Q: The site on this target, a two-component system response regulator from Rhodopirellula, mixes hydrophobic patches with amides and charged groups. How can a nanobody cover the greasy parts while satisfying the polar ones?

The target: MPVVLIVDDEPDIRESVQRWLSSAGMSTGFACDGMDCLAQAAKLCPDLIVMDVLMPRMNGITAIRELRNNDKFATTPILVLSASLADENEAYIAGANQVLAKPYQGRQLIQVVQQLLLDETRLSDGKAIST

The starting nanobody: EVQLVESGGGVVQPGRSLRLSCAASGFLFELYAMHWVRQAPGKGLEWIGYIGSLGSSFYNPSLKSLVTISRDDSTNTLYLQMNSLRAEDTAIYYCAKLGGGGFPLGNVEYLNYWGKGTLVTVSS

This is the structural model for those sequences.
Amino acid sequence: MPVVLIVDDEPDIRESVQRWLSSAGMSTGFACDGMDCLAQAAKLCPDLIVMDVLMPRMNGITAIRELRNNDKFATTPILVLSASLADENEAYIAGANQVLAKPYQGRQLIQVVQQLLLDETRLSDGKAIST
Amino acid sequence: EVQLVESGGGVVQPGRSLRLSCAASGFLFELYAMHWVRQAPGKGLEWIGYIGSLGSSFYNPSLKSLVTISRDDSTNTLYLQMNSLRAEDTAIYYCAKLGGGGFPLGNVEYLNYWGKGTLVTVSS
């Protein structure tokens, strides 16, 4: 069962994302900002992180940079939820794997998360880059 | 199954422009950042840049003035516009999609899905 860390400062959004991902067979944990994300990721060792950008104390972009500086999370898939073009570039530069545009549907979120988890499995199987 | 097919390569004179295409299928193209990579004869892979699902783009600084990446989500097509081509731009050009994991930007080792490539030869 994949473990997904949901990082968002809005409790209602965290709860909605949890319901969607749990209905798709995933276990979830929460973090309320970027600093909490670092602490919870170390504790939970999630298979994937869903990250909002705008949060108090430490925003999502800074949190991604900090995660990628830690060898333990160098390869962990990170999905960013963003409404702005500027945040999309900054998220990818910081090390995000995917950006999903707001507004999004719960079904879109589930599909993107499932694909990112599947892609990680293919990498761990050691498949060569095709010519 | 993710499939990427590049086209538009060929022999072109120095100083000319060329636009490459990449036809994508097997995934929801509009939701993903897409990348271009090239490999010159006898050289390693060189990341060119990407275009994100929101339309943002970022380029390898050494190539920034020479290339433009665009996308058409209605036709699932990625484009690379190259201008003022030089002999050193002779390479096989690949489009690629990021998979899960890793440090994705600029690190070609984390691009999991690749096309067969299209050869561009810049010659007099």

A: We can compare each variant with its parent, the best design so far. Structures and binding changes alike come from computation, not measurement. Numbering runs sequentially along each chain, not by an antibody scheme.

Q: With glycine in place of the binder's Leu54 and proline in place of Leu98, is binding tightened or loosened?

A: Loosened, the prediction says. In the parent, CDR2's Leu54 rests against target Leu85, Glu88 and Ala101, and CDR3's Leu98 against target Asn97. The variant has no reliable pose, so lost packing and a strained loop are only guesses.

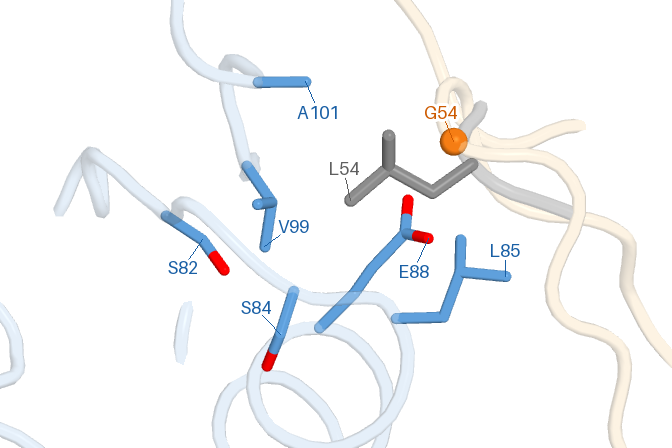
Glycine in place of Leu54, with the old side chain gray, the new residue orange, and target residues including Leu85, Glu88 and Ala101 blue. Here and below, any dashes link polar atoms that lie close in one sampled model; the text goes by what most predictions agree on, which may be fewer bonds.

Q: Is asparagine in place of Tyr50 predicted to strengthen or weaken binding?

A: Neither; predicted binding stays about the same, and the parent stays. This CDR2 tyrosine hydrogen-bonds to target Asn89 and leans on Tyr92, whereas asparagine only grazes Tyr92. A new backbone hydrogen bond from binder Ala33 to target Gln98 may compensate.

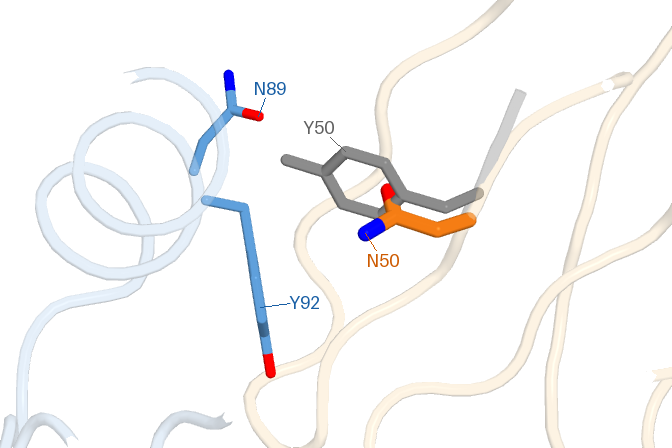
Asparagine in place of Tyr50, with target Asn89 and Tyr92.

Q: Would isoleucine in place of Leu28, glycine in place of Leu54 and proline in place of Leu105 count as affinity-maturing?

A: No, they erode predicted affinity. Leu28 in CDR1 only brushes target Gln111, but Leu105 in CDR3 covers target Tyr92 and Ile93. No dependable pose emerges; removing packing leucines from both CDR2 and CDR3 is a plausible cause.

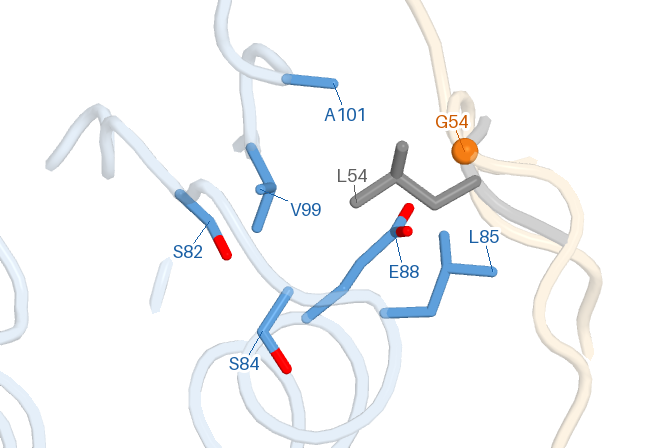
Glycine in place of Leu54, with target Leu85, Glu88 and Ala101.

Q: If tyrosine in place of Leu31 and glycine in place of Leu54 were the only differences from the parent, would binding remain the same?

A: No, it is expected to decrease. Leu31 in CDR1 bonds to target Gln98 through its backbone, which tyrosine could also do. That casts suspicion on the glycine, though there is no trustworthy pose to check.

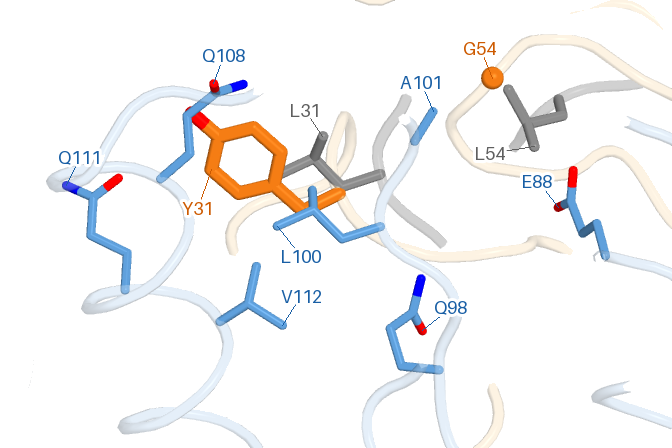
Tyrosine and glycine in place of Leu31 and Leu54, with target Glu88, Gln98 and Val112.

Q: Would I regret ordering that same pair plus threonine in place of Ser57?

A: Probably; computed binding gets worse. Ser57 in CDR2 makes a backbone hydrogen bond to target Asn89. Threonine's extra methyl brings no rescue, and the new contacts are too uncertain to read.

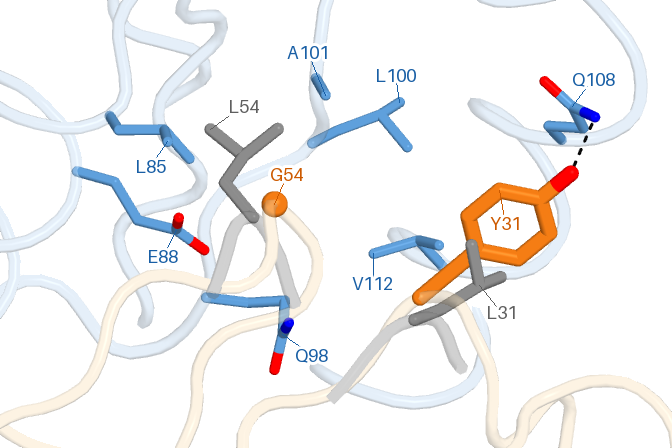
Tyrosine and glycine in place of Leu31 and Leu54, with target Leu85, Glu88 and Gln98.

Q: With aspartate in place of Phe58, is binding tightened or loosened?

A: Greatly tightened, by the look of the model, so this becomes the parent. The CDR2 phenylalanine lies against target Ile93, while aspartate hardly reaches Ile93 or Asn89. The contacts don't explain the gain.

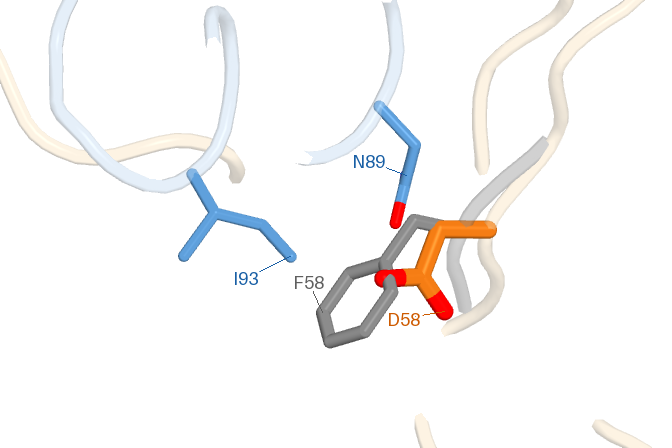
Aspartate in place of Phe58, with target Asn89 and Ile93.

Q: Do tyrosine in place of Leu28, histidine in place of Leu54 and phenylalanine in place of Asn112 strengthen or weaken binding?

A: They are predicted to weaken it sharply, leaving no reliable pose. Binder Leu28 and Asn112 make only glancing contact, whereas Leu54 nestles among target Ser82, Ala83, Glu88 and Ala101. A polar ring may fit poorly there, but any of the mutations could contribute.

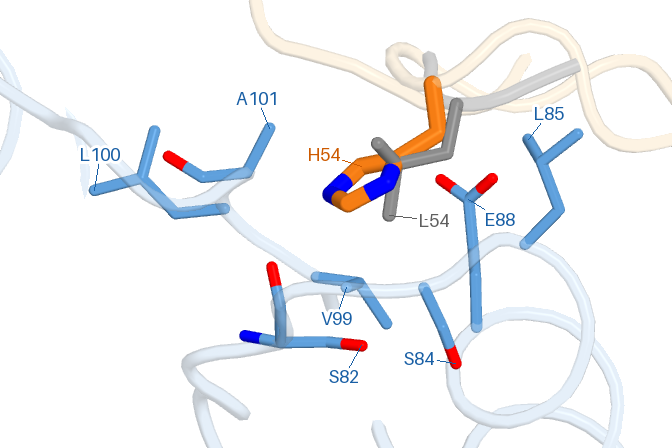
Histidine in place of Leu54, with target Ser82, Glu88 and Ala101.

Q: Would phenylalanine in place of Tyr32, arginine in place of Pro104 and threonine in place of Asn112 mature affinity?

A: Yes, predicted affinity rises, and all are carried forward. In CDR1, Phe32 keeps tyrosine's contact with target Gln98 and adds Val112 and Gln115, perhaps settling better without the hydroxyl. In CDR3, Arg104 skims target Arg68 where proline had no steady partner, and Thr112 skims target Leu123. No mutation can be credited alone.

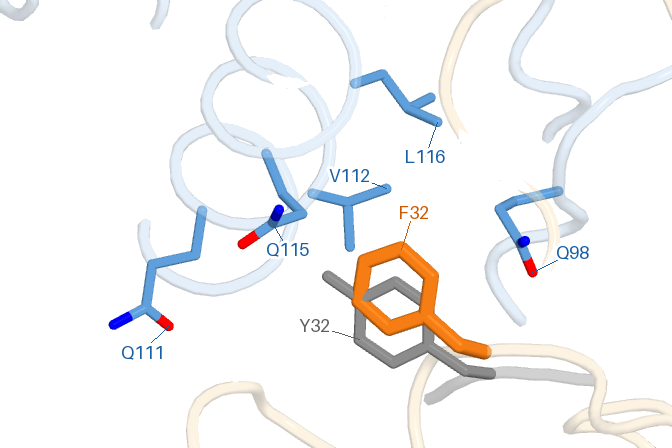
Phenylalanine in place of Tyr32, with target Gln98, Val112 and Gln115.

Q: If asparagine in place of Gly99 were the only difference, would binding remain the same?

A: No, it is computed to increase, giving a new parent. This CDR3 glycine offers a backbone hydrogen bond to target Asn97. Asparagine hydrogen-bonds to target Gln98 and lies against it and Leu116, while binder Gly100 takes over the Asn97 bond. The amide probably fills unused space.

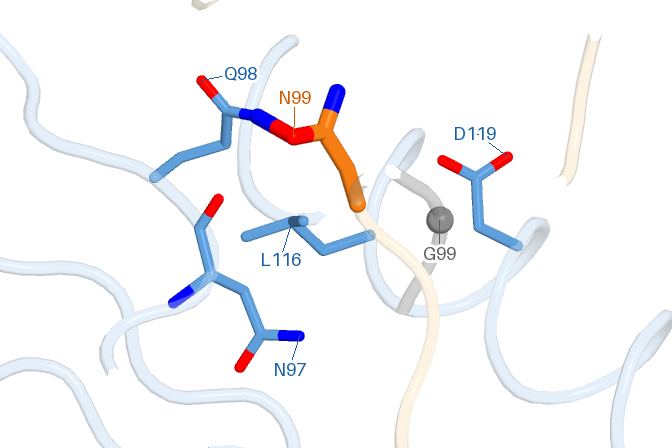
Asparagine in place of Gly99, with target Asn97, Gln98 and Leu116.

Q: Would I regret ordering methionine in place of Ser57 with phenylalanine in place of Arg104?

A: Probably; predicted binding gets much worse. Position 57 scarcely meets target Asn89 either way. Binder Arg104, despite the like charge, lies along target Arg68 and hydrogen-bonds to the backbone of Ala74. Phenylalanine cannot donate that bond and finds no lasting contact, which may explain the drop.

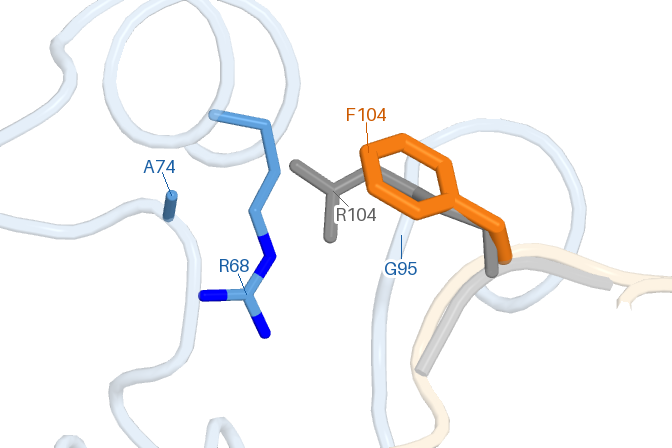
Phenylalanine in place of Arg104, with target Arg68 and Ala74.

Q: With aspartate in place of Gly100, asparagine in place of Phe103 and lysine in place of Arg104, is binding tightened or loosened?

A: Loosened, in the model. Asp100 loses the backbone bond to target Asn97, Asn103 touches only lightly, as phenylalanine does, and Lys104 keeps none of arginine's contacts. Positive charge alone seems not to reproduce them.

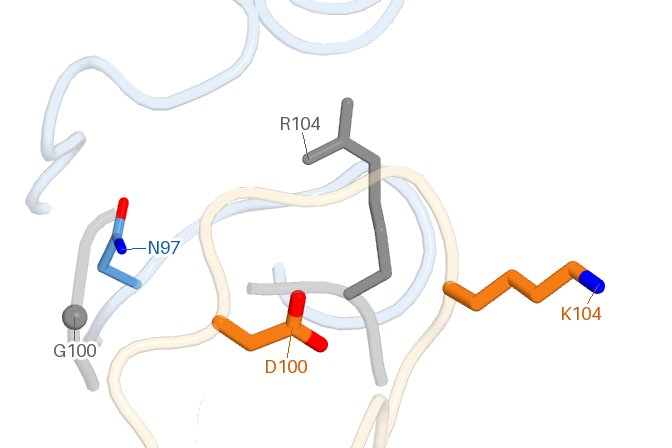
Aspartate and lysine in place of Gly100 and Arg104, with target Asn97 and the old binder laid onto the new pose.

Q: Is tyrosine in place of Phe103 predicted to strengthen or weaken binding?

A: Predicted to weaken it. Phenylalanine grazes target Gly95 and Asn97; tyrosine instead presses on Arg68 and Ala74, bonding to the latter's backbone. Meanwhile binder Arg104 loses its packing against target Arg68, and binder Asn99 its bond to target Gln98. The new contacts may come at their neighbours' expense.

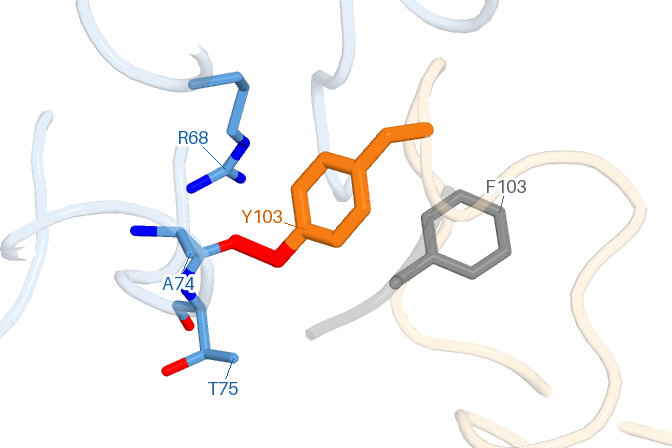
Tyrosine in place of Phe103, with target Arg68 and Ala74 and the old binder laid onto the new pose.

Q: Would glycine in place of Leu54 with phenylalanine in place of Leu111 be affinity-maturing?

A: No, modelled affinity erodes badly. Glycine keeps the backbone bond to target Glu88 but loses all of leucine's packing, and the pose shifts. In CDR3, Phe111 retains contact with target Ile129 and adds a backbone bond to Lys127, so the glycine is the likelier culprit.

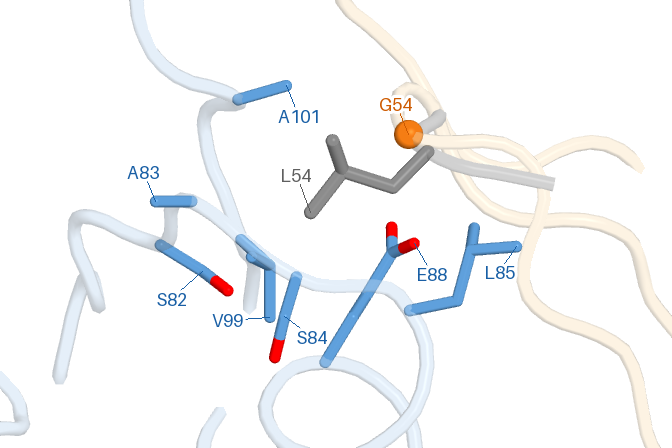
Glycine in place of Leu54, with target Ala83, Glu88 and Ala101.

Q: If asparagines in place of binder Lys97 and Leu98 were the only differences, would binding remain the same?

A: No, it is predicted to increase, and both are kept. Position 97 gives up its salt bridge to target Asp119. Binder Asn98, where leucine makes only slight contact, hydrogen-bonds to target Asn97 and, through its backbone, to target Gln98. Amide pairing may help, but the pose also shifts, and binder Asn99 loses its bond to target Gln98, so that bond seems dispensable.

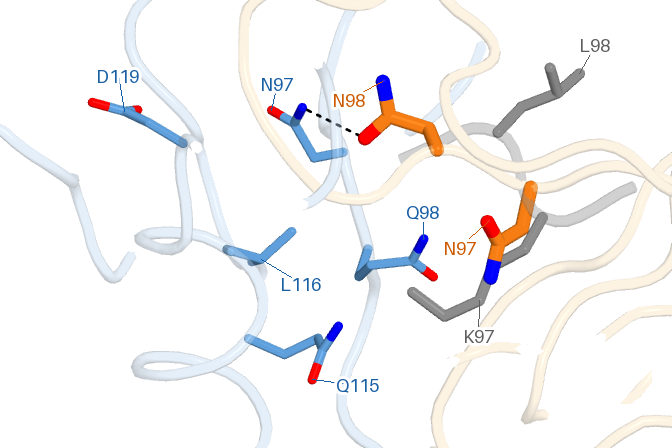
Asparagines in place of Lys97 and Leu98, with target Asn97, Gln98 and Asp119.

Q: Is phenylalanine in place of Tyr50 with glutamine in place of Gly55 something I'd regret ordering?

A: Probably; expected binding gets far worse. Phe50 still meets target Tyr92 but cannot bond to Asn89, a loss tolerated earlier with asparagine. Gln55 keeps glycine's backbone bond to target Glu88, yet binder Leu54 loses packing against target Ala83 and Val99. Perhaps this CDR2 turn needs glycine's flexibility.

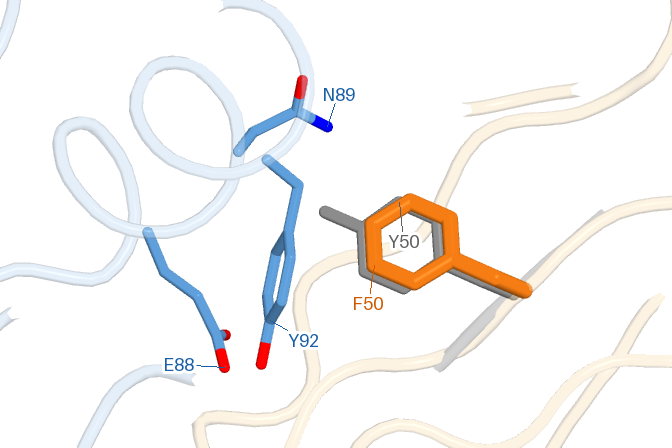
Phenylalanine in place of Tyr50, with target Asn89 and Tyr92.

Q: Which design ranks highest overall?

A: The one carrying Phe32, Asp58, Asn97, Asn98, Asn99, Arg104 and Thr112. It ranks far above the start, with a confidently predicted interface.

Its sequence: EVQLVESGGGVVQPGRSLRLSCAASGFLFELFAMHWVRQAPGKGLEWIGYIGSLGSSDYNPSLKSLVTISRDDSTNTLYLQMNSLRAEDTAIYYCANNNGGGFRLGNVEYLTYWGKGTLVTVSS

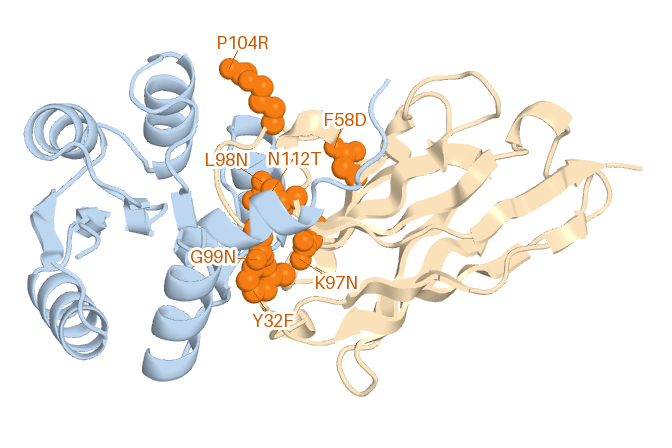
The final complex, target pale blue and binder pale orange, with side chains that differ from the start as orange spheres.

Q: What does this target want from a binder?

A: In CDR2, the predictions favor leucine at 54 against target Ala83, Val99 and Ala101, with the binder's small Ser53, Gly55 and Ser56 hydrogen-bonding to target Glu88. They prefer aspartate to phenylalanine at 58, for unclear reasons. Hydrophobic side chains cover the target's helices: binder Phe32 on Val112, and binder Phe103 and Leu105 on Tyr92. In CDR3 they also favor amides at 98 and 99, near target Asn97, Gln98 and Gln115, and arginine at 104.

They disfavor tyrosine at 103, and variants that replace Leu54, Gly55 or Arg104 or put proline at 98 or 105, although those replacements appear only alongside other mutations.